# A minibinder on the Tsukamurella DUF4333 surface

The binder covered a mixed surface on the DUF4333 domain-containing protein from Tsukamurella: the end of a helix, neighboring strands, a glycine-rich turn and the C-terminal tail. All structures and effects on binding described here were computed by a predictive model rather than measured.

Target sequence: MGASTSEVSKEELESRSSEILAKEVGVTPDSVVCDGPLKAEIGGSQRCVINKGGGSIGMTATITNVQVDEAKWDVKVDDIPAGK

Starting binder, 76 residues: QKKNSKKKKAEEILKELSKNFPPEVVKEFAEAIAEIIAGSEEAEAALAGLDFDNVDEDKLKKLINLLYIDYLAKNS

Co-folded model of the target and the binder:
Amino acid sequence: MGASTSEVSKEELESRSSEILAKEVGVTPDSVVCDGPLKAEIGGSQRCVINKGGGSIGMTATITNVQVDEAKWDVKVDDIPAGK
Amino acid sequence: QKKNSKKKKAEEILKELSKNFPPEVVKEFAEAIAEIIAGSEEAEAALAGLDFDNVDEDKLKKLINLLYIDYLAKNS
Repeated sequence: MGASTSEVSKEELESRSSEILAKEVGVTPDSVVCDGPLKAEIGGSQRCVINKGGGSIGMTATITNVQVDEAKWDVKVDDIPAGK
Repeated sequence: QKKNSKKKKAEEILKELSKNFPPEVVKEFAEAIAEIIAGSEEAEAALAGLDFDNVDEDKLKKLINLLYIDYLAKNS
């Protein structure tokens, strides 16, 4: 939302989270769709959905570091429900 | 015959994971790994390309979950 960020835009969150996953595990999702922007403060979090190959799973992005012009976040992928 | 090759690949991947994980952790993921490798060449390549010397349980879970949703969508 502004030129100097106090938040990560929805679009940046989606794009960068896809890159984070690809770098961490070597598999690029088809898309990441987030509920909104991510507030750039430690512990700030946002819910997103990862789409891959016709399946979907949730994830949570959580801010771990905030610098002057850069925020970093961890991507935690939900567990797959056991169904029992 | 092709399924036997994928089973052998799955066994090799689990053997490599055993170098860095206790047997209980490897056992937890073994069935999922075998299933996703059998159903996807992309999954086989991703797991075979994993840096086994630097993988931790969280990274392994992320990879498996991403591959498993694709597998489930194709096989449900």

The binder's fourth helix supplied most of the interface, lying against target Val25, Val27, Ile57 and Ile80, with salt bridges at the margins. Each mutant was built from, and compared with, the parent, meaning the best design up to that point. Residues below belong to the binder unless labeled as the target's.

## The target's tail and glycine-rich turn

For p.Ala32Lys, p.Ala45Arg and p.Asn65Ala, the predicted binding verdict was favorable, and this mutant became the parent. Lys32 reached from helix 2 to target Ile80, while Arg45 in helix 3 made no lasting contact. In helix 4, Ala65 kept target Ile80 but gave up target Ile57 and a hydrogen bond to the backbone of target Asp78. Lys61 gained target Ile80 and a hydrogen bond to the backbone of target Val77. The smaller alanine may have let the helix settle, though its effect was not isolated.

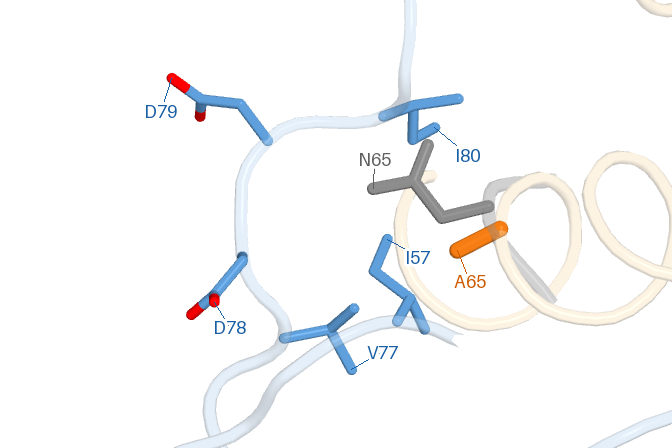
Substitution p.Asn65Ala, with the old side chain gray, the new one orange, and target residues including Ile57, Asp78 and Ile80 blue. Only one of the repeated predictions is pictured each time, with dashes for its possible hydrogen bonds; a bond that most other predictions lack is treated as absent in the text.

When the binder took on p.Phe29Asp, p.Lys32Thr and p.Asp70Asn, its modelled engagement with the target was impaired, and the parent stayed. Both helix 2 positions, 29 and 32, lost target Ile80, as did Ile64. Asn70 in helix 4 kept target Lys52 but left target Gly53. Short polar side chains probably covered the target's isoleucine less well than a phenyl ring and the carbon chain of lysine.

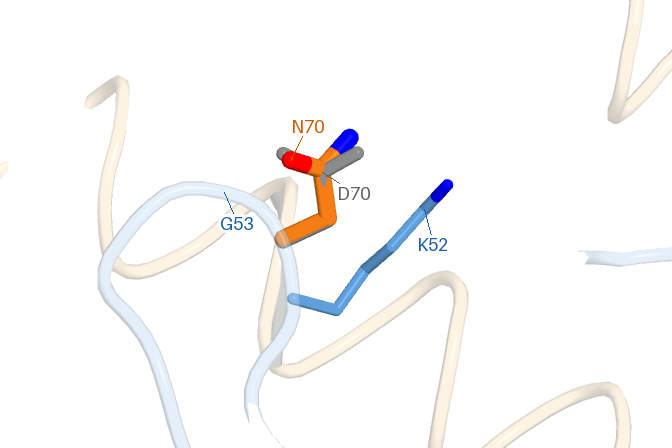
Substitution p.Asp70Asn beside target Lys52 and Gly53.

In the presence of p.Tyr68Glu and p.Ile69Thr, predicted binding appeared diminished, so neither was kept. Glu68 still met target Ile80, but offered a charged group where an aromatic ring had been. Thr69 stayed against target Gly55, Ser56 and Ile57 without reaching target Lys52. Both substitutions made the contact face of helix 4 more polar, which plausibly suited the target's isoleucines poorly.

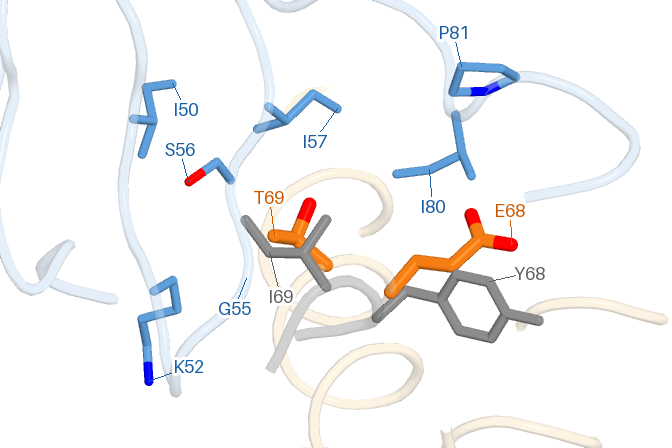
Substitutions p.Ile69Thr and p.Tyr68Glu with target Lys52, Ile57 and Ile80.

## The charged margins

With p.Lys61Gln, p.Lys62Arg, p.Ile69Phe and p.Asp70Glu, computed binding weakened sharply, and the mutant was dropped. It could not be placed reliably on the target, so its contacts were unknown. In the parent, Lys61 and Lys62 formed salt bridges with target Asp79 and Glu24, respectively, and both hydrogen-bonded to the target's backbone. Disturbing these lysines, or crowding the turn with phenylalanine, could have been responsible.

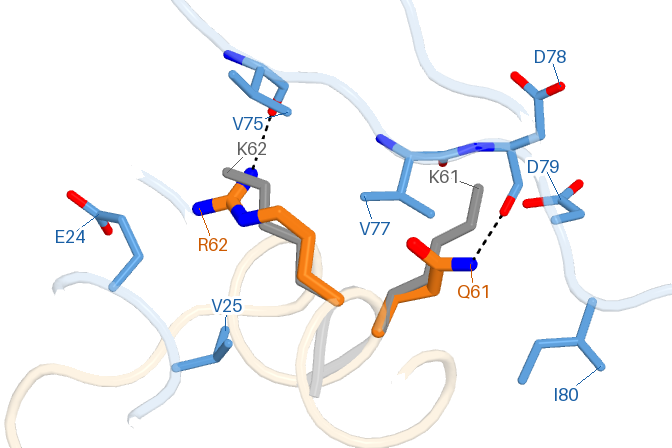
Substitutions p.Lys62Arg and p.Lys61Gln with target Glu24, Val75, Val77 and Asp79.

The predicted outcome of p.Asp58Leu, p.Lys62Glu and p.Tyr68Phe was a strongly destabilized complex, leaving the parent in place. Leu58 lost the salt bridge to target Lys76. Glu62 retained only target Val77, losing its links to target Leu21, Glu24 and Val75. Phe68 still lay on target Ile80, but the binder shifted. Placing an acid where lysine had paired with a glutamate was a likely contributor.

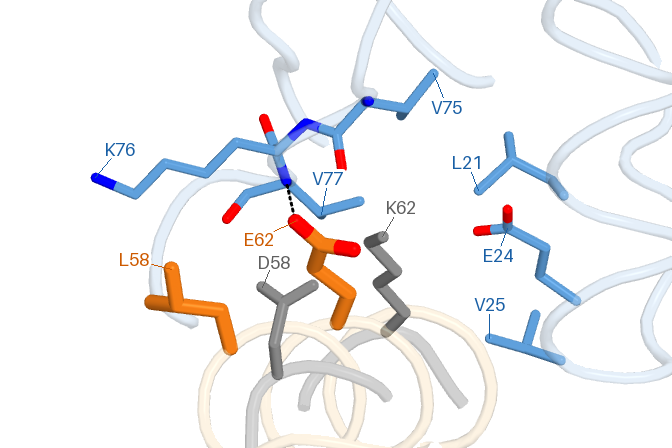
Substitutions p.Lys62Glu and p.Asp58Leu near target Glu24, Lys76 and Val77.

For p.Glu42Lys, p.Leu63Val, p.Tyr68Trp and p.Leu72Glu, the computed verdict was strongly unfavorable, and none was retained. The charge reversal in helix 3 removed the salt bridge to target Lys52. Val63 reached target Val25 but no longer target Val27, and Glu72 lost target Pro81 and Gly83. Trp68 remained on target Ile80. Both lost charge pairing and lost nonpolar contact may have mattered.

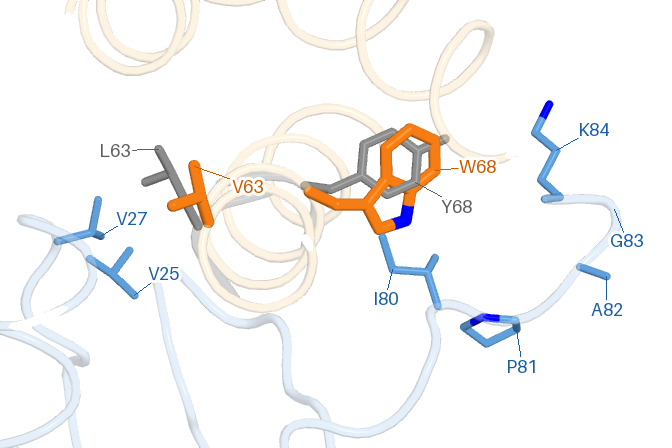
Substitutions p.Tyr68Trp and p.Leu63Val with target Val25, Val27 and Ile80.

## Around target Ile80 and Val27

When the binder acquired p.Phe29Tyr and p.Ser76Gln, its expected engagement was enhanced, and both were carried forward. Tyr29 preserved the aromatic contact with target Ile80, while the terminal Gln76 only grazed target Lys84. Elsewhere, Lys59 came against target Glu24 and Lys61 against target Val77. This suggested a subtle reseating of helix 4, which could not be assigned to either substitution.

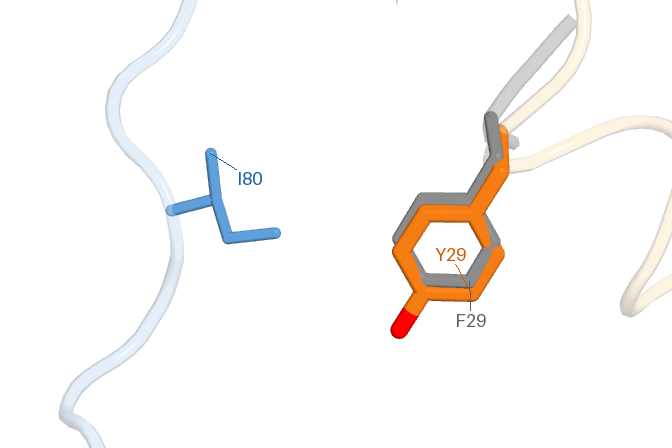
Substitution p.Phe29Tyr beside target Ile80.

In the presence of p.Ile64Trp and p.Leu66Trp, modelled binding appeared greatly diminished, and the pair was discarded. Ile64 had rested on target Ile80, and Leu66 on target Val27 and Pro29. No dependable arrangement of the complex emerged for the mutant. Two bulky indole rings, one on each flank of helix 4, were probably more than the interface could accommodate.

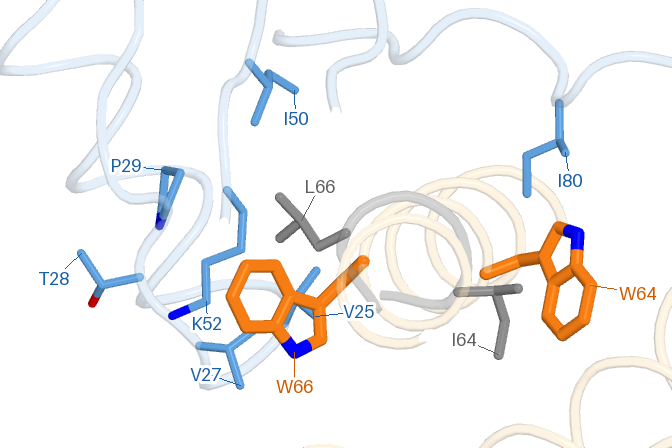
Substitutions p.Leu66Trp and p.Ile64Trp with target Val27, Pro29 and Ile80.

With p.Lys7Glu, p.Phe21Leu and p.Leu67Gln, predicted binding weakened, and the parent stood. Position 7 in helix 1 and position 21 in a loop had no stable target contact before or after. Gln67 only brushed target Val27, which Leu63 also lost, while Asp70 gained a salt bridge to target Lys52. These contacts did not settle the cause, and an effect on the binder's own fold remained possible.

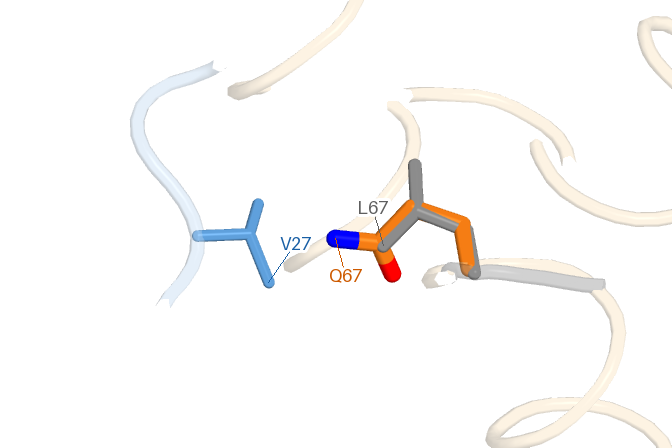
Substitution p.Leu67Gln beside target Val27.

The computed outcome of p.Ala48Lys, p.Ile64Thr and p.Asp70Glu was an about equally stable complex, so the parent was kept. Lys48 in helix 3 did not engage the target, and Thr64 maintained contact with target Ile80. The longer Glu70 formed a salt bridge with target Lys52 as Glu42 lost its own. One acid had apparently replaced another as that lysine's partner, for little net gain.

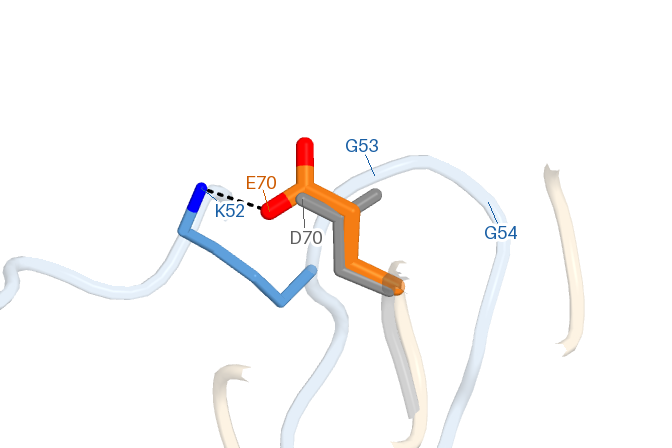
Substitution p.Asp70Glu with target Lys52, Gly53 and Gly54.

## The central face of helix 4

For p.Lys32Glu, p.Leu63Tyr and p.Tyr68Lys, the predicted verdict was heavily unfavorable, and the mutant was set aside. Glu32 lost target Ile80, Tyr63 kept only target Val25, and Lys68 held target Ile80 but not target Gly83. Lys61 also lost its hydrogen bond to the target's backbone. The fit seemed to have suffered on both sides of the helix.

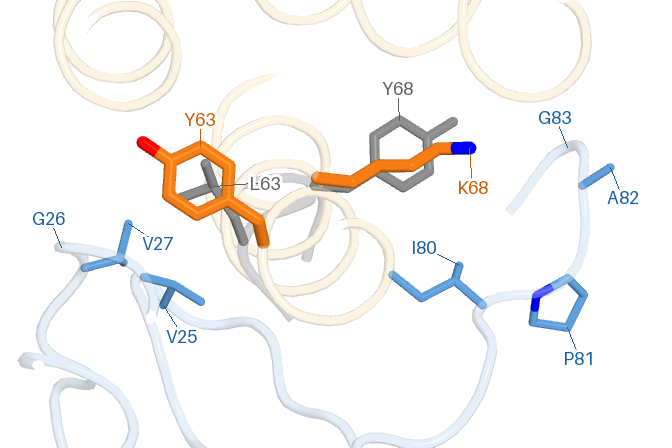
Substitutions p.Tyr68Lys and p.Leu63Tyr with target Val25, Val27, Ile80 and Gly83.

When the binder took on p.Ala46Val, p.Lys61Ile and p.Ala65Asn, its modelled engagement was severely impaired, and the parent remained. Val46 in helix 3 made fuller contact with target Val27, and the restored Asn65 hydrogen-bonded to target Asp78 and Asp79. However, Ile61 barely reached the target, forfeiting the salt bridge to target Asp79 and the backbone bond to target Val77. The new contacts apparently could not replace those of a long, positively charged side chain.

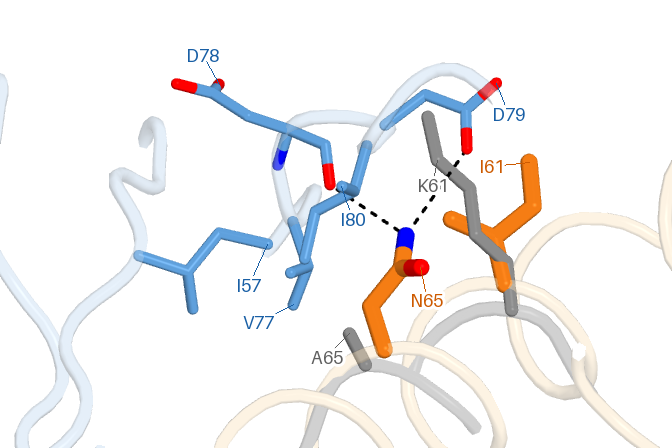
Substitutions p.Ala65Asn and p.Lys61Ile with target Val77, Asp78, Asp79 and Ile80.

The expected outcome of p.Glu42Met, p.Leu63Asp and p.Leu66Val was a greatly destabilized complex, and all were rejected. The mutant's placement was too uncertain to reveal contacts. Methionine could not reproduce the parent's salt bridge to target Lys52, aspartate brought charge to a site facing target Val25 and Val27, and valine shortened the reach toward target Pro29. Any of these might have contributed.

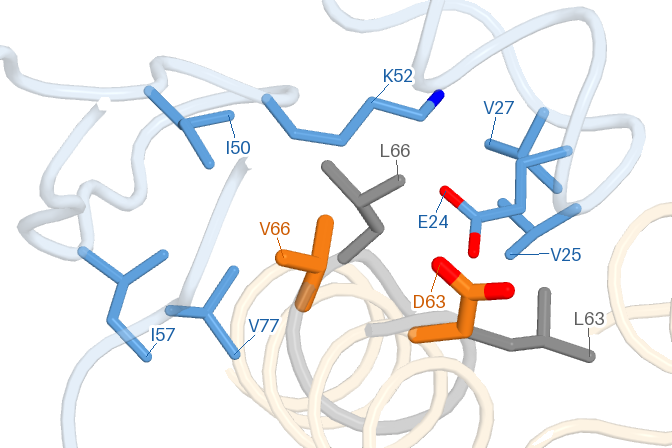
Substitutions p.Leu66Val and p.Leu63Asp, overlaid on the parent's pose, with target Glu24, Val25 and Val27.

In the presence of p.Leu63Ala and p.Ile69Val, computed binding appeared reduced, so neither was adopted. Ala63 kept target Val25 but lost target Val27, while Val69 exchanged target Lys52 for target Pro81. Lys59 and Lys62 also packed less closely against target Glu24. Both new side chains were still nonpolar, suggesting that size and shape mattered at one or both sites.

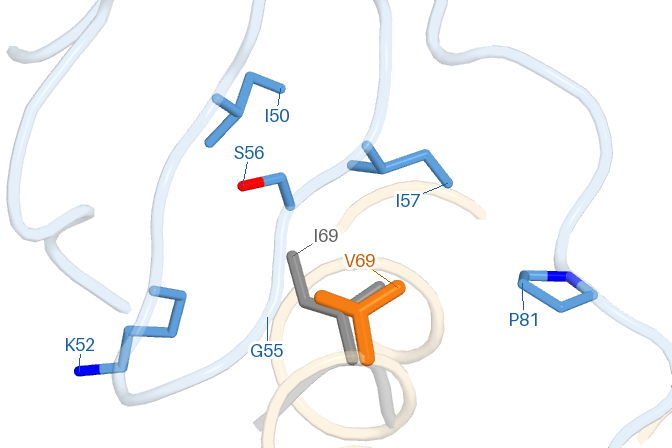
Substitution p.Ile69Val with target Lys52, Ile57 and Pro81.

## The flank facing target Lys52 and Val27

With p.Glu41Asp, p.Asp56Thr, p.Ile64Val and p.Asp70Gln, predicted binding improved, giving a new parent. Asp41 in helix 3 and Thr56 in a loop formed no persistent target contacts, and Val64 still met target Ile80. Gln70 lay against target Gly53 as well as target Lys52. Its longer, neutral side chain may have suited the turn, although this small contact change did not clearly explain the gain.

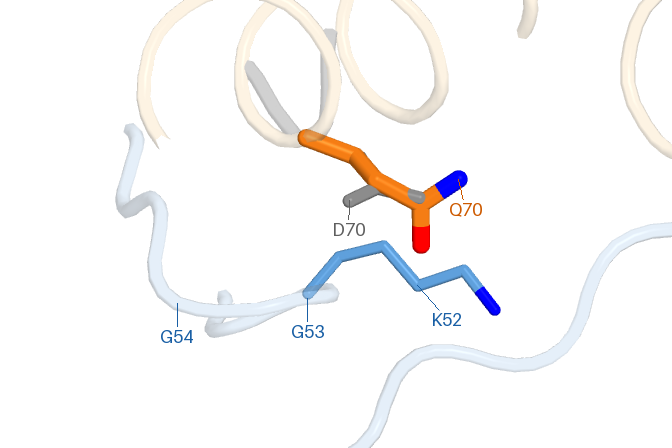
Substitution p.Asp70Gln with target Lys52, Gly53 and Gly54.

The modelled outcome of p.Asp58Glu, p.Lys59Asn, p.Leu66Ala and p.Ala73Gly was a far less stable complex, and the parent was retained. These helix 4 positions had contacted target Lys76, Glu24, Val27 and Gly54, respectively, but the mutant had no trustworthy bound structure. Alanine at 66 may have left a nonpolar gap, and glycine may have loosened the end of the helix.

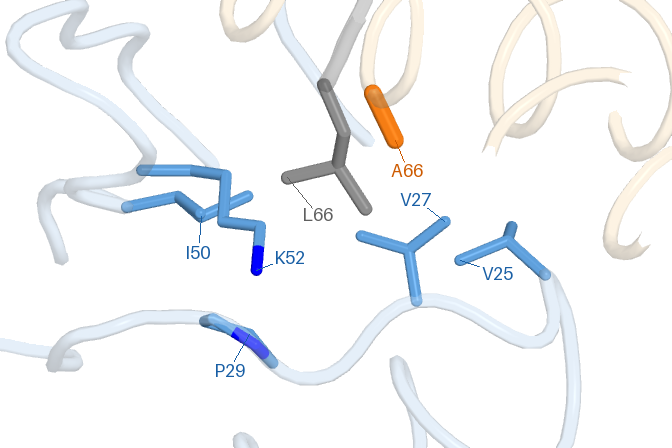
Substitution p.Leu66Ala with target Val27, Pro29 and Ile50.

For p.Glu35Leu, p.Leu50Phe and p.Leu67Gln, the computed verdict was strongly unfavorable, and the parent was unchanged. Leu35 in helix 2 made no lasting target contact, while Phe50, in a loop, skimmed target Val25. Gln67 kept only a light touch on target Val27, Leu63 lost that valine, and Tyr68 lost target Gly83. The larger ring at 50 might have disturbed nearby packing.

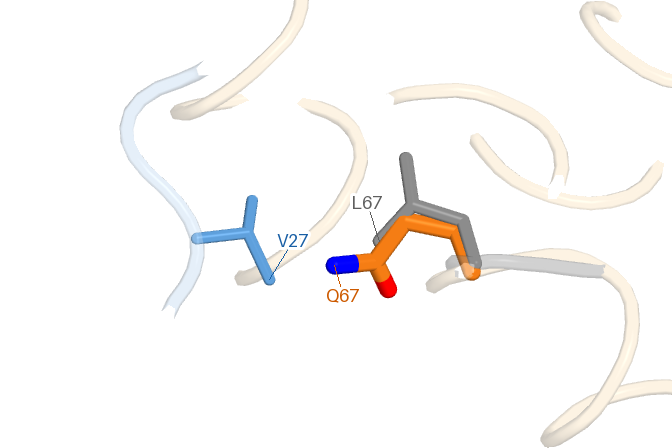
Substitution p.Leu67Gln shown with target Val27.

When the binder took on p.Gln1Ser, p.Glu35Leu and p.Leu67Gln, its predicted engagement was enhanced, and all were kept. Neither the N-terminal Ser1 nor Leu35 held the target, and Gln67 only grazed target Val27 and Lys52. Leu63 lost target Val27 and Leu72 lost target Gly83, so the contacts did not explain the improvement. This mutant differed from the preceding one only at positions 1 and 50, which pointed to Phe50 as the likelier source of that loss, without excluding a benefit from Ser1.

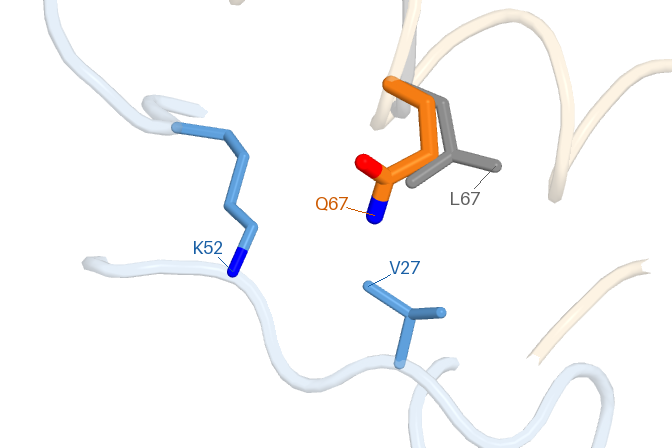
Substitution p.Leu67Gln with target Val27 and Lys52.

## The interface as a whole

That last mutant was the best design overall, with predicted binding far better than that of the start. It carried p.Gln1Ser, p.Phe29Tyr, p.Ala32Lys, p.Glu35Leu, p.Glu41Asp, p.Ala45Arg, p.Asp56Thr, p.Ile64Val, p.Asn65Ala, p.Leu67Gln, p.Asp70Gln and p.Ser76Gln.

Final sequence: SKKNSKKKKAEEILKELSKNFPPEVVKEYAEKIALIIAGSDEAERALAGLDFDNVTEDKLKKLVALQYIQYLAKNQ

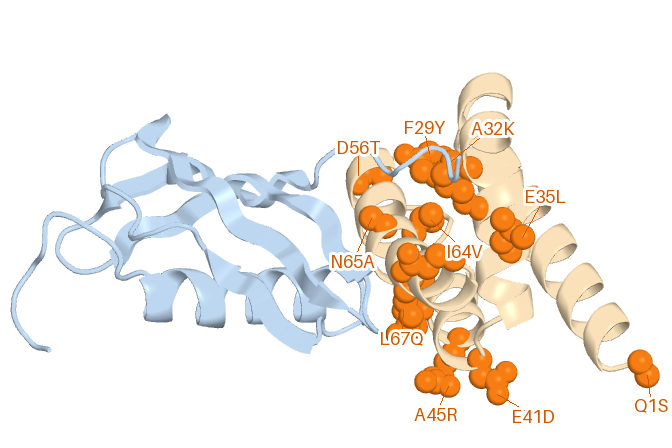
The final complex, with the target pale blue, the binder pale orange, and side chains differing from the start as orange spheres.

Because substitutions came in groups, preferences at single positions remained inferences. The predictions favored surrounding target Ile80 with aromatic rings at binder positions 29 and 68, lysine's long chain at 32, a modest branched residue at 64 and a small alanine at 65. They favored leucines at 63 and 66 against target Val25 and Val27, isoleucine at 69 along the turn and adjoining strand, and leucine at 72 on target Pro81.

Around this nonpolar center, the predictions favored complementary charges: Lys61 and Lys62 for target Asp79, Glu24 and the nearby backbone, Asp58 for target Lys76, and an acid such as Glu42 for target Lys52. Positions 67 and 70 accepted glutamine. The changes to avoid were those seen in the poorer predicted binders: replacing the paired lysines, reversing interface charges, shortening or charging the nonpolar residues at 63, 66 and 69, and introducing large rings at 50, 63, 64, 66 or 69.